# Recognition of ribosomal protein uS4 by a helical minibinder

The target was uS4, a protein of the small ribosomal subunit, or possibly one domain of it.

Target sequence: MGDPKRPKNQFKKPRRLWSSDQLMIDLQIVGTFGLRNKRELWKSQTELSRIRKQARTLLALPHEVRHGMETDLLSSLRRMGLVQESATLDDVLNLTIETLLERRLQSIVVRKGFAKTPWQARQAVVHGHITIHDRIVNIPGYLVKYDEEPEVSIRKNSSYKPPSLVTTKPTESPVEEVEEKPTLVK

Its site combined a largely nonpolar helical stretch, including L23, M24, L27 and V30, with a more polar region around W119, Q120 and R122. The binder had 68 residues and presented two helices to this surface.

Starting binder: GEEEKIAKLKKLFEIYEKYADYFERGYDRIYRETEDGEEYHERQEELDEEIMRFQRRMERTLKRIEAL

Co-folded model of the target and the binder:
Amino acid sequence: MGDPKRPKNQFKKPRRLWSSDQLMIDLQIVGTFGLRNKRELWKSQTELSRIRKQARTLLALPHEVRHGMETDLLSSLRRMGLVQESATLDDVLNLTIETLLERRLQSIVVRKGFAKTPWQARQAVVHGHITIHDRIVNIPGYLVKYDEEPEVSIRKNSSYKPPSLVTTKPTESPVEEVEEKPTLVK
Amino acid sequence: GEEEKIAKLKKLFEIYEKYADYFERGYDRIYRETEDGEEYHERQEELDEEIMRFQRRMERTLKRIEAL
């Protein structure tokens, strides 16, 4: 099958992206989780919105009708490690983007100590050094399920060496402009 | 003003994205080009330090913009 024609925008453009407070939060988030660009962040925000919409839709139904669907949604989110066993639909509405981003394989690799930075973790994943249940997963944004997390490990025959836990000495920071122009574009 | 803050933050986002691409390509280059295991580890540590310096510069810049 050929590729479908790509629309100009696959994601909804946020109408409120121009808030300085939101831009500051977004910049902090991308730096913390080692996201490559705004699109990666927006993709995660879109997924969170989808999940919250499911919860909102179920909350609008009568109790008699929603019980089975509510159980299915909450069970699915529990398997993803996003909510606790005692969670309700209200807890789903209160999910944060940080909770979702913590489930990325990239984030799990850093948390397990297999990489010092999210960027190193991203490289380790992309180059096939990370396995789940002894199978290579090379997608940094793969959302790791709760029962998969203990099985995340470095591939058995990999030459990858995780970082030492030796402290990185602070280096003298030169006074540099953050507004450095890109040299790759003319 | 709010408009000035937004303009500075949009520019900072562009800078972040270019550095993010630079760092990713840097790790890939080290992986491709470095044959010796000790040198490979050393070069990764150097790049990690560069990233940490960049992250601290980002934090300082964000605080400065917030104060506007």

All structures and binding outcomes here came from computation, not experiment. Each mutant was made from the best design so far, called the baseline, and compared with it.

## The polar region and the first helix

The first mutant, D to N at position 48, was predicted to bind more strongly. In the binder's second helix, D48 had rested against the target's T117. N48 kept that contact, reached the target's K116 and hydrogen-bonded to its Q120, while binder E49 gained a salt bridge to K116. An amide can donate hydrogen bonds as well as accept them, which may have suited this spot. The mutant became the baseline.

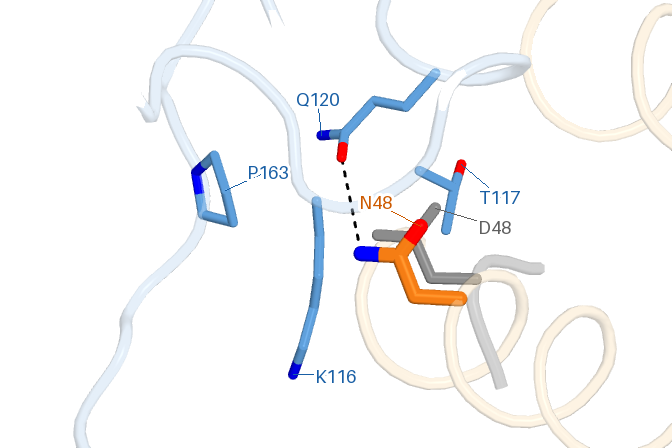
D to N at position 48 beside target K116, T117 and Q120, with the old side chain gray, the new one orange and target residues blue. Only one of the repeated predictions is pictured each time, with dashes for its possible hydrogen bonds; the text goes by what most predictions agree on, which may be fewer bonds.

By the model's reckoning, E to K at position 4 gave about as good a binder as the baseline. Neither side chain made lasting contact with the target, which probably explained why reversing the charge mattered so little. It was not kept.

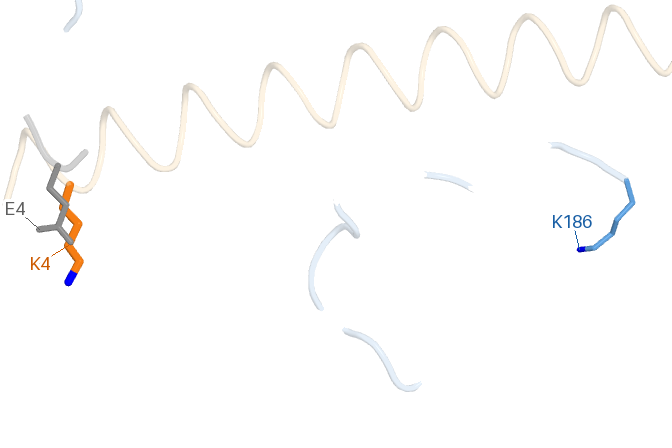
E to K at position 4, with target K186.

With Y to W at position 16, the baseline was predicted to remain the better binder. In the first helix, Y16 had hydrogen-bonded to the target backbone at V30 and L35 while lying against both residues, G31 and W119. Tryptophan kept most of the packing but lost the bond to V30. Its bulkier ring, lacking a hydroxyl, apparently could not satisfy both backbone partners.

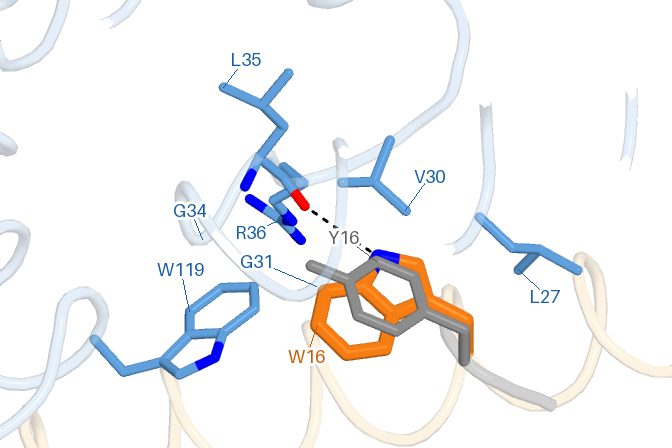
Y to W at position 16, with target V30, G31, L35 and W119.

Replacing A with S at position 20 brought a predicted improvement. The alanine had only grazed the target's L35, R36 and W119, whereas serine packed against W119 and hydrogen-bonded to it. A hydroxyl plausibly supplied a polar partner at little cost in space. Although binder D21 and E49 lost their salt bridges, the mutant became the baseline.

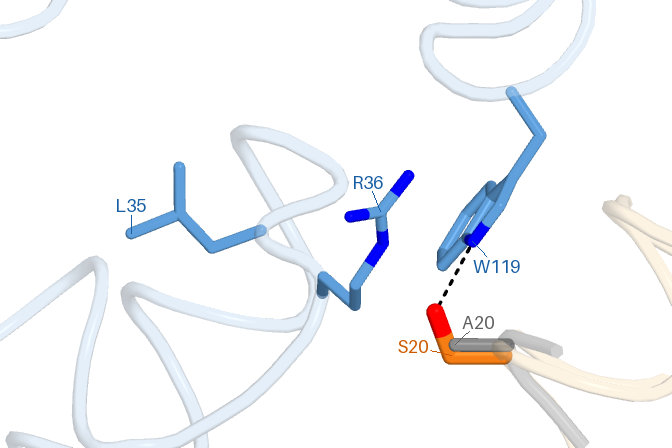
A to S at position 20, with target L35, R36 and W119.

When Y to W at position 16 was tried on this new baseline, the modelled hold on the target loosened. The hydrogen bond to the backbone of target V30 again disappeared, as did packing on L35, reinforcing the inference that tyrosine fitted here more precisely. Y16 stayed.

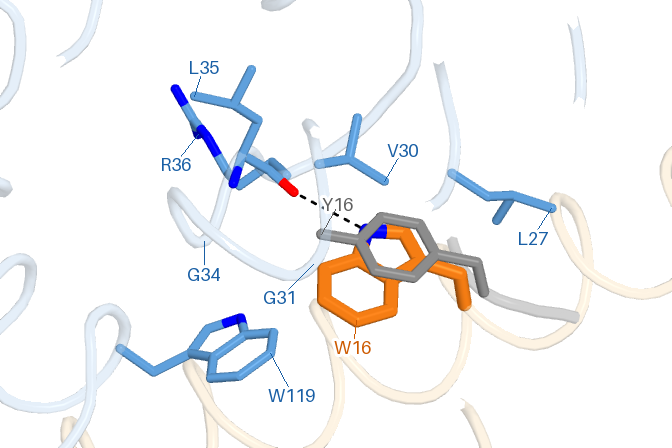
Y to W at position 16, with target V30, L35 and W119.

## The second helix and the surroundings of W119

The mutant with E to A at position 66 was expected to bind about as strongly as the baseline. Alanine touched the target's M24 just as glutamate had, suggesting that the carboxylate contributed little. The replacement was not kept.

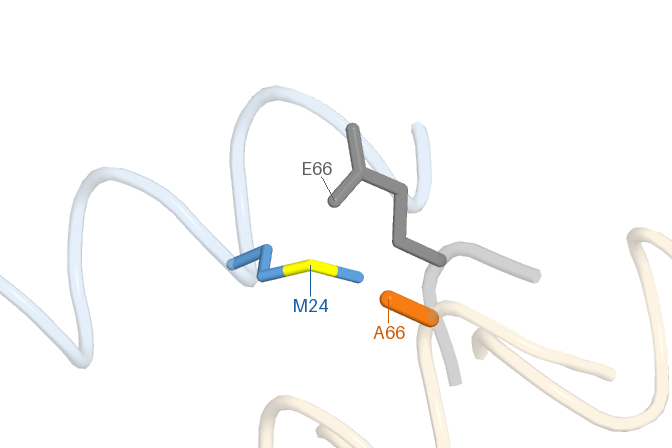
E to A at position 66, with target M24.

Together, F to M at position 23 and M to Y at position 58 made a binder that the model rated level with the baseline. Methionine took over the phenylalanine's packing on target W119. Y58 lay against target L27 and hydrogen-bonded to its backbone, where M58 had hardly reached. The added contacts brought no net benefit, though opposing effects could have cancelled, and neither replacement was kept.

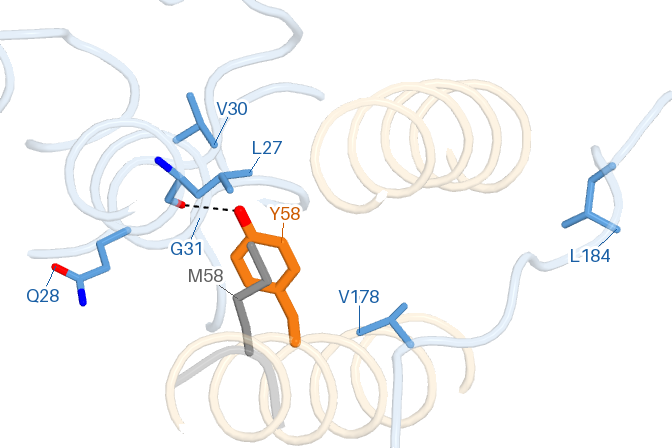
M to Y at position 58, with target L27, Q28, V30 and G31.

With E to D at position 24 and I to A at position 51, the baseline was outperformed in the prediction. E24 had formed a salt bridge with target R36; the shorter D24 paired with target R122 instead and hydrogen-bonded to Q123. A51 retained the isoleucine's contacts with target T117 and W119, and binder S20 gained a hydrogen bond to R122. Smaller side chains may have let this region settle together, but neither replacement could be credited alone. Both entered the baseline.

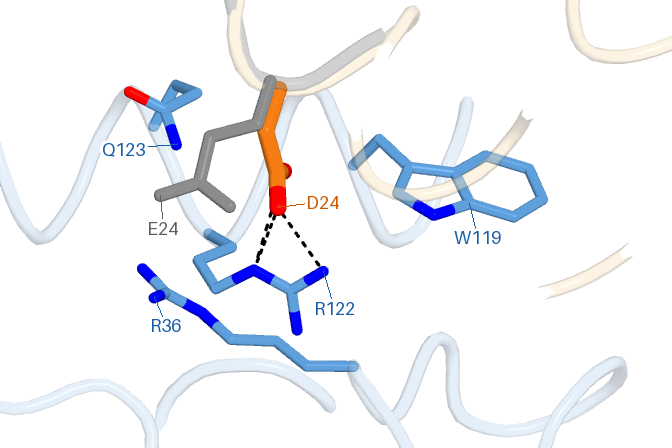
E to D at position 24, with target R36, W119, R122 and Q123.

Changing R to H at position 57 left predicted binding essentially unchanged. The arginine had brushed the target's V178 and E179, and histidine merely brushed E177. Binder S20 lost its bond to target R122 without evident penalty. The baseline stood.

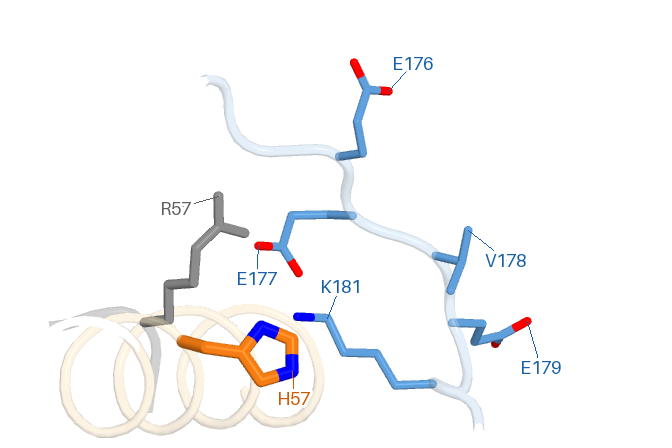
R to H at position 57, with target E177, V178 and E179.

## The middle of the interface and its rim

With L to M at position 12 and D to Y at position 24, the computed hold loosened greatly. The binder shifted, moving residue 12 from the target's L27 to its W18. Y24 lay against target L27, V30 and K38, far along the sequence from the aspartate's partners, R122 and Q123. Exchanging a small acid for a large ring could have displaced the helix, although the methionine's share was unknown. Both were discarded.

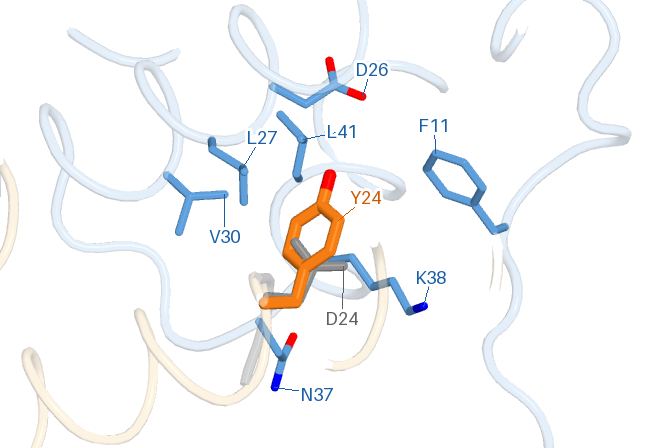
D to Y at position 24, with target L27, V30 and K38 and the old binder superposed on the mutant's pose.

The mutant with Y to A at position 40 roughly matched the baseline in predicted strength. Y40 had hydrogen-bonded to target H129 and packed against S159 and Y160, and alanine did none of this. Binder Y31, however, picked up contacts with target Q123, A124 and Y160, perhaps compensating. The baseline kept Y40.

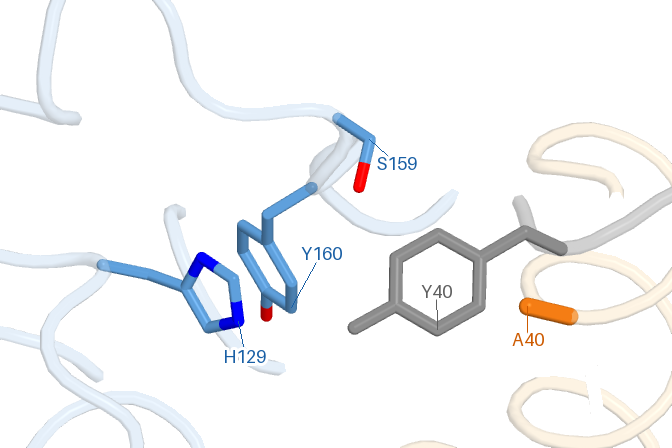
Y to A at position 40, with target H129, S159 and Y160.

By the model's reckoning, S to D at position 20 made a far weaker binder. Serine had hydrogen-bonded to target W119 and R122, whereas aspartate formed a salt bridge with target K38 in a different binding arrangement. A position that accepted alanine and favored serine may have been too confined for a carboxylate, which is costly to strip of water. S20 stayed.

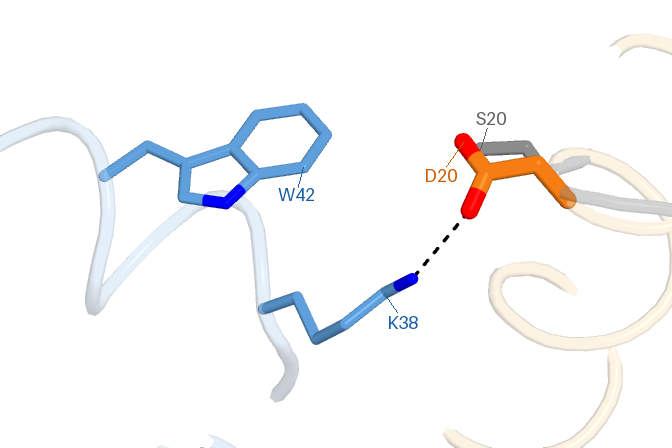
S to D at position 20, with target K38 and W42 and the old binder superposed on the mutant's pose.

## The nonpolar stretch and outlying positions

With K to R at position 5, the baseline was expected to be matched as a binder. Lysine had lain against the target's own S20; arginine added a hydrogen bond to it and a salt bridge to target D21. Such bonds at an edge compete with water, which may have explained the lack of gain. It was not adopted.

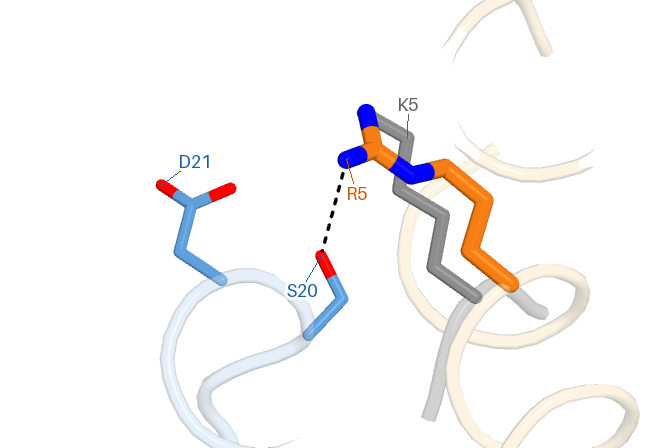
K to R at position 5, with target S20 and D21.

Replacing E with F at position 66 produced no real change in predicted binding. Phenylalanine, like glutamate and alanine, touched the target's M24, so this contact seemed indifferent to size and charge. E66 was retained.

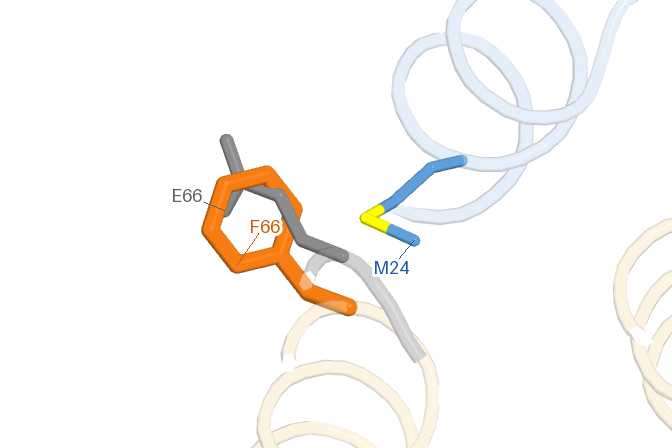
E to F at position 66, with target M24.

With L to I at position 9, the modelled hold was much the same. Leucine had packed on the target's S20, L23, M24 and L27. Isoleucine missed L27, but binder Y16 and M58 now touched it, possibly making up the difference. L9 was retained.

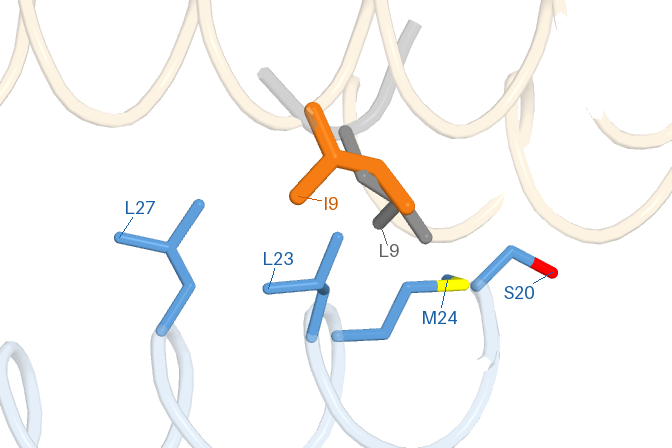
L to I at position 9, with target S20, L23, M24 and L27.

The mutant with E to N at position 42 was predicted to bind about as strongly as the baseline. Neither residue engaged the target consistently, so there was presumably little to gain or lose. It was set aside.

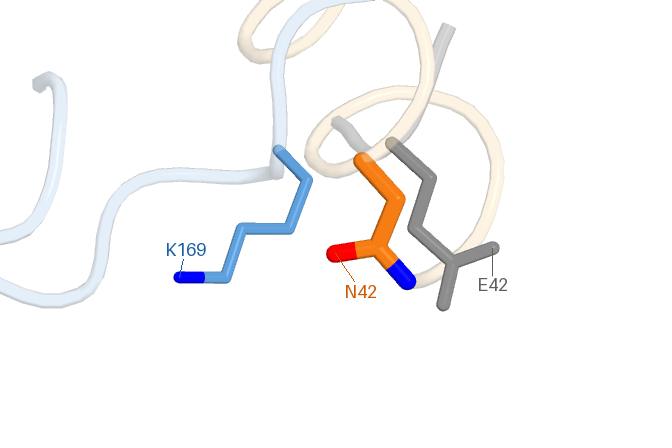
E to N at position 42, with target K169.

The model judged R to A at position 57, combined with I to L at position 65, about equal to the baseline. Residue 57 only skimmed the target near V178 in either form, as residue 65 did at target M24. Both appeared peripheral, and neither replacement was kept.

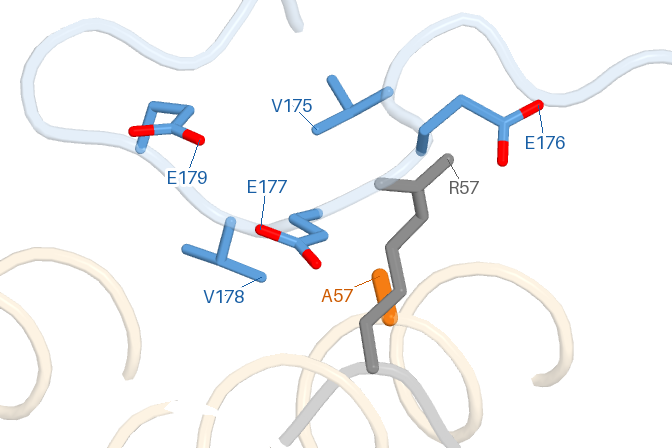
R to A at position 57, with target V175, V178 and E179.

## The interface as a whole

The best design carried D to N at position 48, A to S at position 20, E to D at position 24 and I to A at position 51. It was predicted to bind far better than the starting binder, with a confidently modelled interface.

Final binder: GEEEKIAKLKKLFEIYEKYSDYFDRGYDRIYRETEDGEEYHERQEELNEEAMRFQRRMERTLKRIEAL

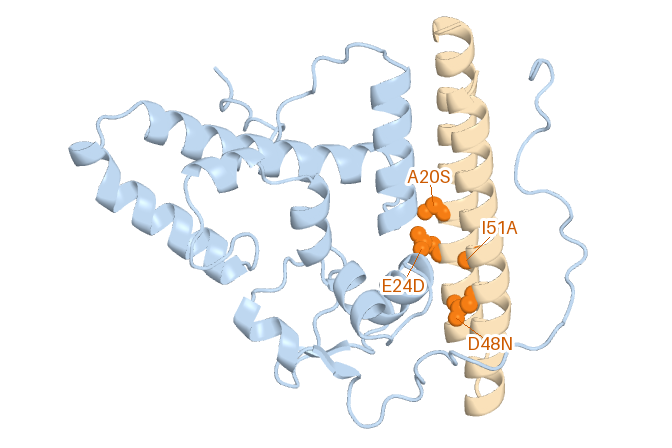
The final complex, with the target pale blue, the binder pale orange and side chains that differ from the start as orange spheres.

The predictions favored compact polar side chains around the target's W119: serine at binder position 20, asparagine at 48 facing target Q120, and aspartate at 24 facing target R122 and Q123, the last in company with alanine at 51. They favored tyrosine at 16, bonded to the target backbone at V30 and L35. Binder L9, L12, F13 and L62 covered the nonpolar stretch around target L27, although only position 9 was varied alone, and it accepted isoleucine.

The replacements tried at binder positions 4, 5, 40, 42, 57 and 66 made little predicted difference, even when they added bonds. The models argued against tryptophan at 16, and strongly against aspartate at 20 or the pairing of tyrosine at 24 with methionine at 12.